The target was a DUF3562 domain-containing protein from Streptomyces.

Target sequence (residues unprefixed): MHGHKAPEETERDAVLTVAERLKAVYAGRCAPEEIDAAVATAYAALRDRPVRAFIPVLVERRVRRMLKGPAN

Starting antibody Fv (heavy chain H: and light chain L:, each numbered sequentially): VH: QVQLVQSGAEVKKPGASVKVSCKASGYTFTGLYINWMRQAPGQGLEWMGWINANSGQPTYADKFQGRVTFTLDTSISTAYMELSRLRSDDTAVYYCARSTPDVDLLFGMDIWGQGTLVTVSS VL: DVVMTQSPLSLPVTLGQPASISCRSSQSLEDSFGDTFLHWYLQKPGQSPQLLIYEVSTRASGVPDRFSGSGSGTDFTLKISRVEAEDVGVYYCMQIYSSPLTFGQGTKLEIK

This is the structural model for those sequences.
């Protein structure tokens, strides 16, 4: 069996793409492993979220808030 | 200018199918979602589902599962909704609308088509 | 399905007076991060709906500041501080937390 991505693999790849984009955006401000950890934490917290199409956007929203600190 | 332009009004008999087009201009079509809604005369809005304009993967509201099909032609930035086995209670204005995955808009539907009236009568 | 219940369904208002529209959901629209998946749309007579407020309280581009949204959990409110003639139309709340995405029944605002 090969050549087909499961929906979970497609979602995971989209989240990894978010992580790579954030590493570029935060280059010189955050270590790459700090960003990977934040992404993993946010992603795990969304495991029960019913609308999965939202996951990459919600991960990015959460990580940007985590990296900027508490809301003003 | 960002806009969604839909195909014109249709009159159909019960049991027929209708295919409504939704053509996007003024923005990059891929990477967003196209939602489909309908509104029966004098009634409220009803979400029918959406299609990911990048992957082509549709999601249908359960009520329409098995009767509705969403498709894309990305070469002309167009989404399609086809509703089959039409009934008189499918008479409605059908709308397409884009959802942006912009982290600030949280999938709000910021651009809507003008609507397409589909009348189903015997 | 998440049921969205609006009140009132018909809202006649005198020009220049405030208006308030309630929207209640059959379950919480908040996720574990505190994000709330509730938007408001306005459909003016003869027009397509337009995004008015997203994520409970954030006005969409071009929306005047006399419009405000508030609420949390299952209870949400849209307010117009001073109704103008152009505000006439049907207001819909919409949840985007759970599939299928669902609208409230609509509140028809009219000038009396």
């Amino acid at each position: 069996m090969h050549g087909h991505k499961a929906p979970e693999e497609t979602e995971r790849d989209a989240v990894l793409t978010v992580a790579e984009r954030l590493k570029a955006v935060y280059a010189g401000r955050c270590a790459p492993e700090e960003i990977d950890a934040a992404v993993a934490t946010a992603y795990a917290a969304l495991r029960d979220r019913p609308v999965r199409a939202f996951i990459p956007v919600l991960v990015e929203r959460r990580v940007r808030r985590m990296l900027k600190g508490p809301a003003n | 200018q960002v806009q969604l332009v839909q195909s014109g009004a249709e009159v159909k008999k019960p049991g027929a199918s209708v295919k409504v087009s939704c053509k996007a201009s003024g923005y990059t079509f891929t990477g967003l979602y196209i939602n489909w809604m309908r509104q029966a005369p004098g009634q409220g809005l009803e979400w029918m589902g959406w299609i990911n304009a990048n992957s082509g993967q549709p999601t249908y509201a359960d009520k329409f599962q098995g009767r509705v099909t969403f498709t894309l032609d990305t070469s002309i930035s167009t989404a399609y909704m086809e509703l089959s086995r039409l009934r008189s209670d499918d008479t409605a204005v059908y709308y397409c609308a884009r959802s942006t995955p912009d982290v600030d808009l949280l999938f709000g539907m910021d651009i809507w088509g003008q609507g397409t009236l589909v009348t189903v009568s015997s | 399905d998440v049921v969205m219940t609006q009140s009132p369904l018909s809202l006649p208002v005198t020009l220049g007076q405030p208006a308030s529209i309630s929207c209640r959901s059959s379950q919480s629209l908040e996720d574990s991060f505190g994000d709330t998946f509730l938007h408001w749309y306005l459909q003016k007579p003869g027009q397509s709906p337009q995004l008015l407020i997203y994520e409970v309280s954030t006005r969409a581009s071009g929306v005047p500041d006399r419009f405000s949204g508030s609420g949390s959990g299952t209870d949400f409110t849209l307010k117009i501080s001073r109704v103008e003639a152009e505000d006439v139309g049907v207001y819909y709340c919409m949840q985007i937390y759970s599939s299928p995405l669902t609208f409230g029944q609509g509140t028809k605002l009219e000038i009396k």

All structures were computed, so every effect on binding is a prediction and not a measurement.

The first candidate combined L:Ile96Thr and L:Tyr97Leu in CDR-L3 and was predicted to impair binding severely. In the starting design, L:Ile96 lay against target Phe54, while L:Tyr97 rested on Arg49 and Pro50 and made a backbone hydrogen bond to Arg49. The candidate could not be placed reliably on the target, so its new contacts were unknown. A polar side chain beside Phe54, the loss of an aromatic ring over Arg49 and Pro50, or both may have been responsible. The starting design remained the template for further changes.

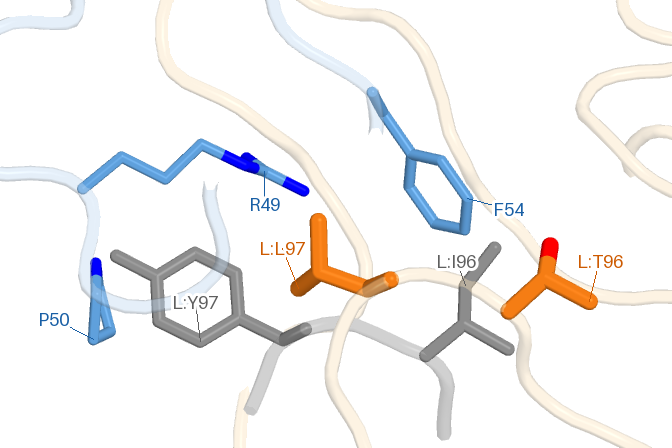
L:Ile96Thr and L:Tyr97Leu, with old side chains in gray, new ones in orange, and target Arg49, Pro50 and Phe54 in blue. Throughout, dashed lines are the polar contacts of just the one model drawn; some don't hold up in repeat predictions, and the text doesn't count them.

H:Phe107Tyr, in CDR-H3, was predicted to be deleterious. The phenylalanine had contacted Phe54 and Val57, a nonpolar patch on a target helix. No dependable bound structure was obtained for the tyrosine. Because the two side chains differ only by a hydroxyl, the added polarity or length was probably a poor match for this patch. The template was kept.

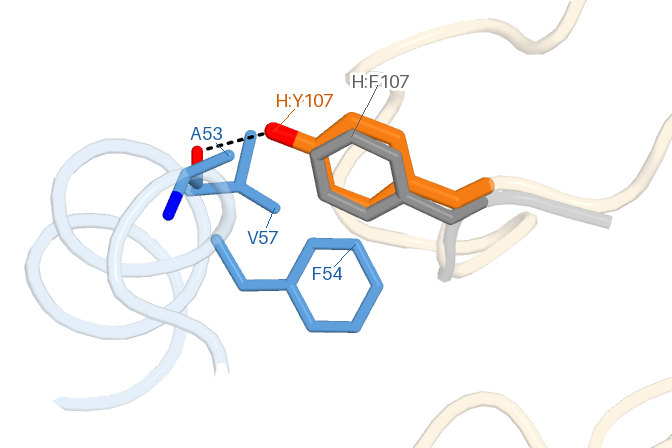
H:Phe107Tyr beside target Ala53, Phe54 and Val57.

With H:Phe107Met, predicted affinity was also lower than that of the template. The binding geometry was uncertain, leaving it unclear whether methionine still reached Phe54 and Val57. Methionine is nonpolar but flexible and has no flat ring, which suggested that shape mattered here as well as hydrophobicity. The change was dropped.

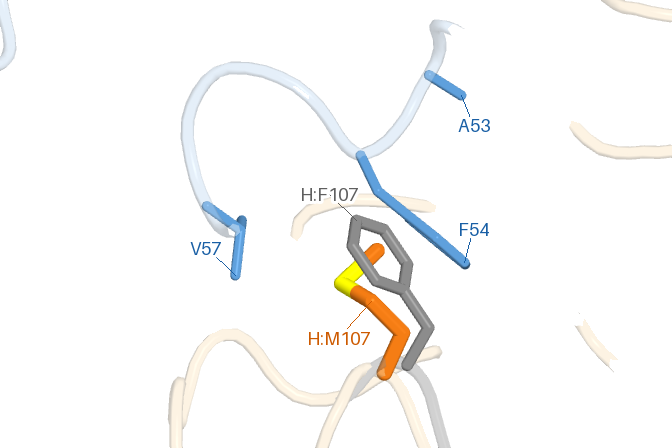
H:Phe107Met with target Ala53, Phe54 and Val57.

The pair H:Leu106Val and H:Phe107Leu was expected to hurt binding and was not adopted. In the template, H:Leu106 lay along Arg61, and H:Phe107 covered Phe54 and Val57. Both replacements were smaller hydrophobic residues that may have left these surfaces less well covered, although the modelled complex was too uncertain to show this. Neither change was tested alone, so the cost could not be divided between them.

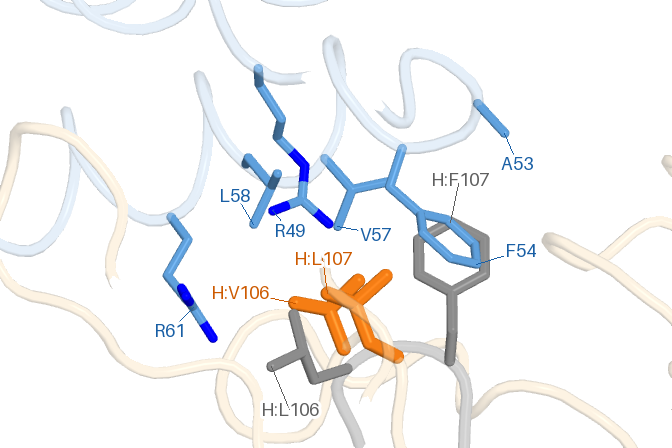
H:Leu106Val and H:Phe107Leu among target residues including Phe54, Val57 and Arg61.

Together, L:Ser32Asn in CDR-L1 and L:Ser99Leu in CDR-L3 were predicted to improve binding. L:Ser99 had only grazed Val51, in a target loop, whereas the larger leucine settled against it. Neighboring L:Ser98 also gained a contact with Pro50. L:Ser32 had been in marginal contact with Ala45, and the asparagine formed no persistent interaction. Better nonpolar coverage of Pro50 and Val51 was a plausible explanation, but the benefit could be assigned only to the pair. This candidate became the template.

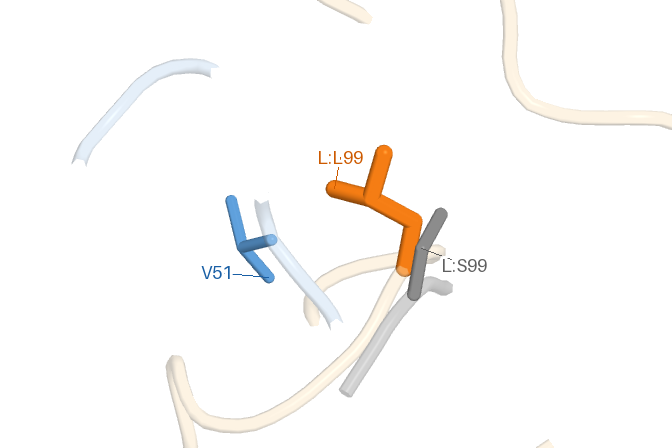
L:Ser99Leu next to target Val51.

H:Thr100Leu, in CDR-H3, was predicted to be beneficial. Neither threonine nor leucine engaged the target consistently, and the only difference elsewhere was that H:Val103 lost its contact with Val57. The contacts therefore did not explain the gain. Leucine might have altered the internal packing of the loop, though this was conjecture. The change was carried forward.

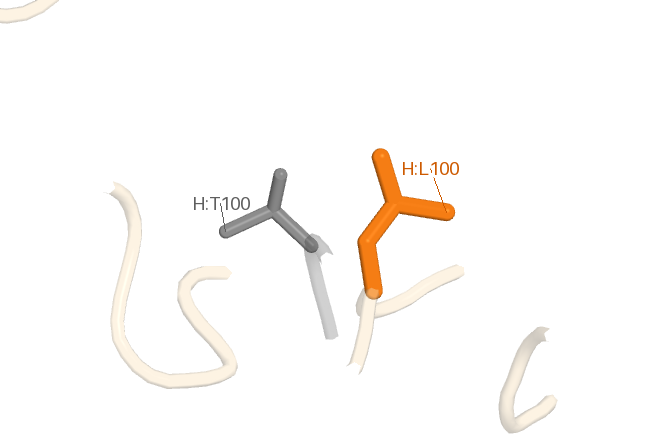
H:Thr100Leu, with no target residue near enough to be drawn.

On this updated template, H:Phe107Tyr gave a much lower predicted affinity. This time the tyrosine could be placed, and it touched Phe54 and Val57 just as phenylalanine had. No lost contact accounted for the drop, but the hydroxyl had no hydrogen-bond partner on the target. Removing such a group from water is generally costly and may have contributed. H:Phe107 was retained.

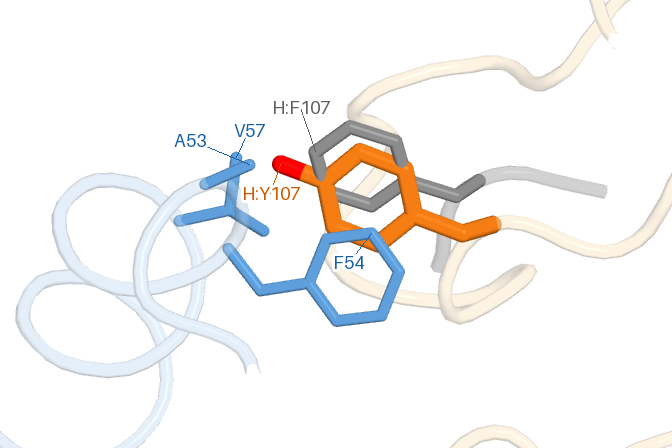
H:Phe107Tyr shown against target Ala53, Phe54 and Val57.

L:Leu101Phe, in CDR-L3, was expected to help binding. The leucine had made no lasting contact with the target, while the phenylalanine ring reached both Val51 and Phe54. Around it, L:Phe37 regained a contact with Phe54 that had been present in the starting design, and H:Trp50 and L:Leu99 lost theirs with Val51. The larger ring probably filled space over the two nonpolar target residues well enough to outweigh those losses. The candidate replaced the template.

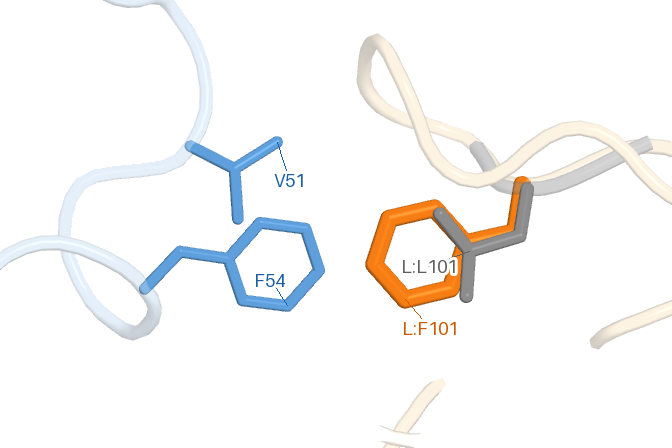
L:Leu101Phe with target Val51 and Phe54.

A candidate carrying H:Asp102Trp in CDR-H3 and L:Phe33Glu in CDR-L1 was predicted to impair binding. Despite its size, the tryptophan only brushed Val57, as the aspartate had. L:Glu33 preserved the phenylalanine's contact with Arg62 and its backbone hydrogen bond to Arg65, and it added a salt bridge to Arg62, but it no longer touched Ala45. The new charge pair may have been worth less than the nonpolar packing it replaced, although the heavy-chain change could also have carried the cost. Neither change was kept.

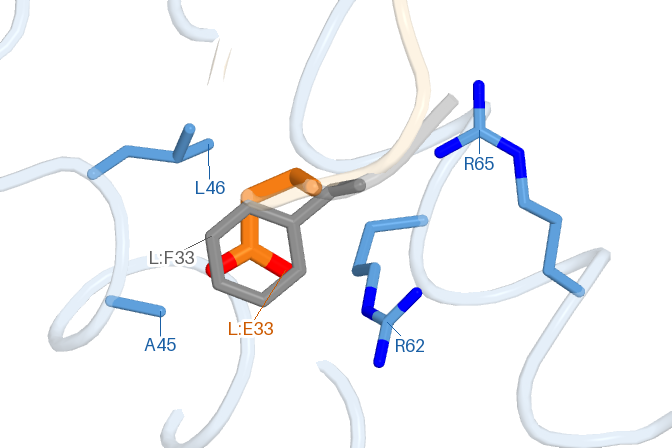
L:Phe33Glu near target Ala45, Leu46, Arg62 and Arg65.

Combining L:Glu55Gln in CDR-L2 with L:Phe101His was predicted to be strongly deleterious. The salt bridge from L:Glu55 to Arg61 became a hydrogen bond from a neutral amide. The smaller, more polar histidine scarcely reached Val51 and Phe54, both of which phenylalanine had covered. L:Phe33 gained a contact with Ala42, but this did not compensate. An ionic interaction and a hydrophobic one thus appeared to weaken at once, with the share of each unknown, and the template stood.

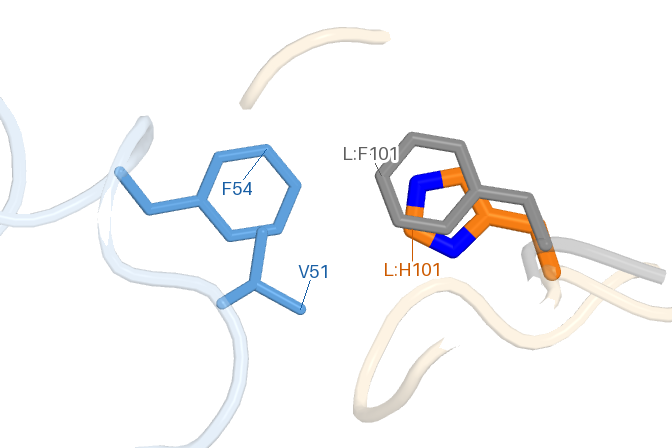
L:Phe101His beside target Val51 and Phe54.

H:Phe107Tyr, now made in the template containing L:Phe101, was again expected to hurt binding. The tyrosine maintained the contacts with Phe54 and Val57 and also formed a hydrogen bond to the backbone of Ala53. Even with a partner, the hydroxyl seemed not to repay the cost of accommodating it at this nonpolar site. The change was set aside.

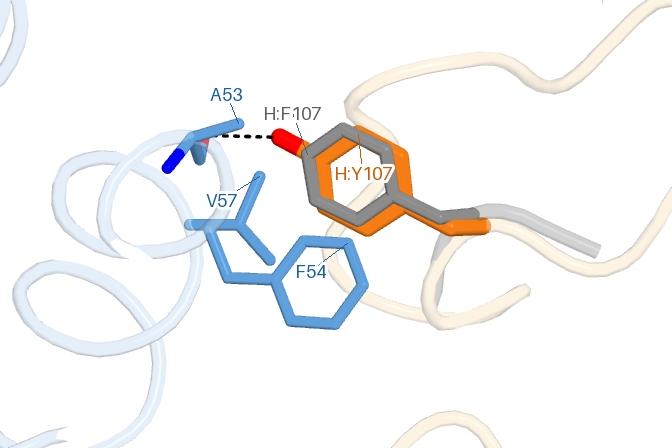
H:Phe107Tyr and the nearby target residues Ala53, Phe54 and Val57.

When H:Phe107Tyr was paired with L:Ser98Tyr, predicted affinity was far lower than that of the template. H:Tyr107 again lay on Phe54 and Val57 and bonded to the Ala53 backbone, while L:Tyr98 contacted Pro50 as the serine had. In CDR-L1, L:Asn32 gained a hydrogen bond to the Ala45 backbone, and L:Phe33 reached Ala42 but lost its backbone hydrogen bond to Arg65. The drop exceeded that for H:Phe107Tyr alone on the same template, suggesting that the bulk of L:Tyr98 added a penalty. Both changes were discarded.

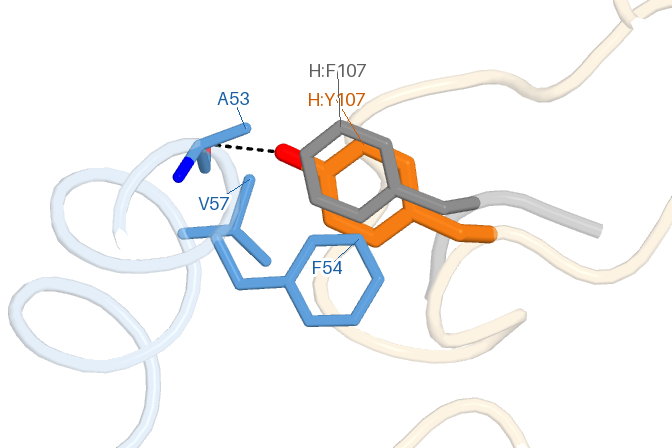
H:Phe107Tyr viewed with target Ala53, Phe54 and Val57.

H:Leu32Ser in CDR-H1 and H:Gly108Ala in CDR-H3 were jointly predicted to improve binding. Neither position held a stable contact with the target before or after the change. The differences arose in the light chain, where L:Asn32 bonded to the Ala45 backbone and L:Phe33 gained Ala42 while giving up its backbone bond to Arg65. The same shift had accompanied the preceding candidate, so it was not a sufficient explanation. An indirect effect on loop shape or flexibility was possible. Both changes entered the template.

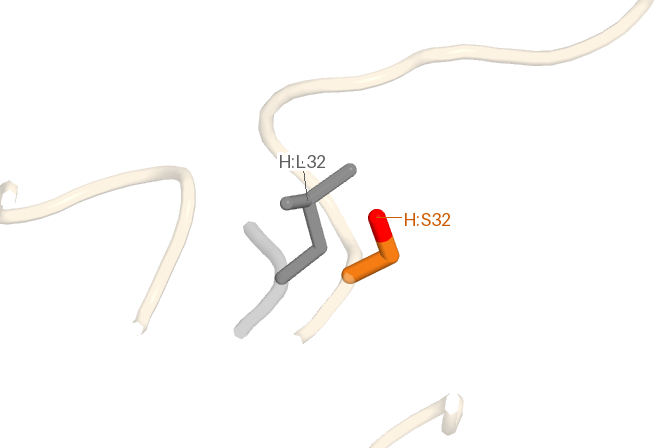
H:Leu32Ser, with no target residue within drawing range.

The combination of L:Phe33Met and L:Tyr97Trp was predicted to be roughly neutral. Methionine kept the contacts with Leu46 and Arg62 and restored the backbone hydrogen bond to Arg65, but it lost Ala42 and Ala45, and L:Asn32 no longer bonded to Ala45. Tryptophan still rested on Arg49, without the tyrosine's backbone hydrogen bond or its Pro50 contact. Large, mostly nonpolar side chains may have been adequate at both positions, or opposing effects may have cancelled. The template was left as it was.

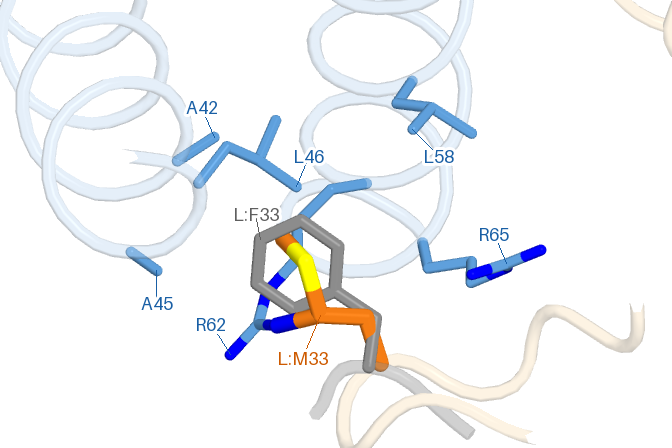
L:Phe33Met among target residues including Ala42, Ala45, Leu46, Arg62 and Arg65.

H:Tyr33Phe in CDR-H1, together with L:Tyr97Thr, lowered predicted affinity. H:Phe33 preserved the tyrosine's contact with Ala53. L:Thr97, however, only skimmed Arg49, Pro50 and Val51 and lacked the backbone hydrogen bond to Arg49. The salt bridge between L:Asp31 and Arg49 also disappeared. These losses pointed to looser engagement of Arg49, although a role for the missing H:Tyr33 hydroxyl was not excluded. The candidate was not taken forward.

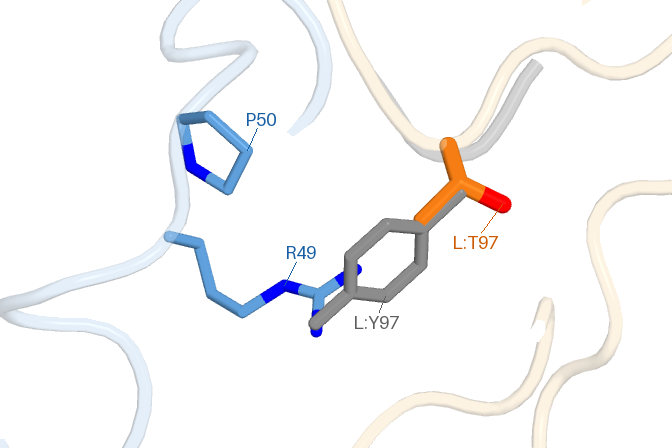
L:Tyr97Thr next to target Arg49 and Pro50.

The best design overall carried H:Leu32Ser, H:Thr100Leu, H:Gly108Ala, L:Ser32Asn, L:Ser99Leu and L:Leu101Phe. Its predicted affinity was far higher than that of the starting design, and its interface was modelled with confidence.

Final sequence: VH: QVQLVQSGAEVKKPGASVKVSCKASGYTFTGSYINWMRQAPGQGLEWMGWINANSGQPTYADKFQGRVTFTLDTSISTAYMELSRLRSDDTAVYYCARSLPDVDLLFAMDIWGQGTLVTVSS VL: DVVMTQSPLSLPVTLGQPASISCRSSQSLEDNFGDTFLHWYLQKPGQSPQLLIYEVSTRASGVPDRFSGSGSGTDFTLKISRVEAEDVGVYYCMQIYSLPFTFGQGTKLEIK

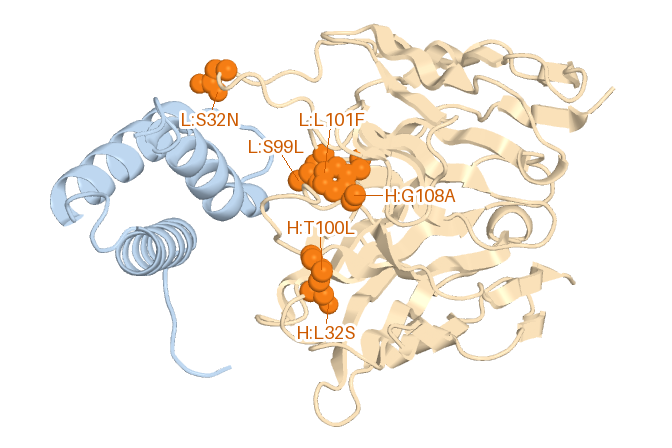
The final complex, with the target in pale blue, the binder in pale orange, and side chains that differ from the start as orange spheres.

Taken together, the predictions favored a binder that covered the target's nonpolar patch of Val51, Phe54 and Val57 with hydrophobic rings. The clearest preference was for H:Phe107, where tyrosine and methionine were each predicted to be deleterious, as was leucine in a paired change. L:Phe101 was preferred to leucine, and H:Trp50, L:Phe37 and L:Ile96 completed the packing around Phe54, with H:Tyr33 on the adjacent Ala53.

Around this patch, the favored design met the target's arginines with both charge and packing. The acidic L:Asp31 paired with Arg49, L:Asp35 with Arg61 and Arg65, and L:Glu55 with Arg61, while H:Val103 and H:Leu106 also lay against Arg61. Paired changes suggested a preference for a large aromatic residue at L:97, over Arg49, a sizeable nonpolar one at L:33, near Leu46 and Arg62, and a small one at L:98. Heavy-chain positions without direct contacts also yielded predicted gains, for reasons that remained unclear.

The predictions argued against placing polar groups on the Phe54 patch, shrinking the side chains that covered it or Arg49, and, less certainly, neutralizing L:Glu55. A new hydrogen bond or salt bridge was not in itself a sign of higher predicted affinity, and close nonpolar fit was the better guide.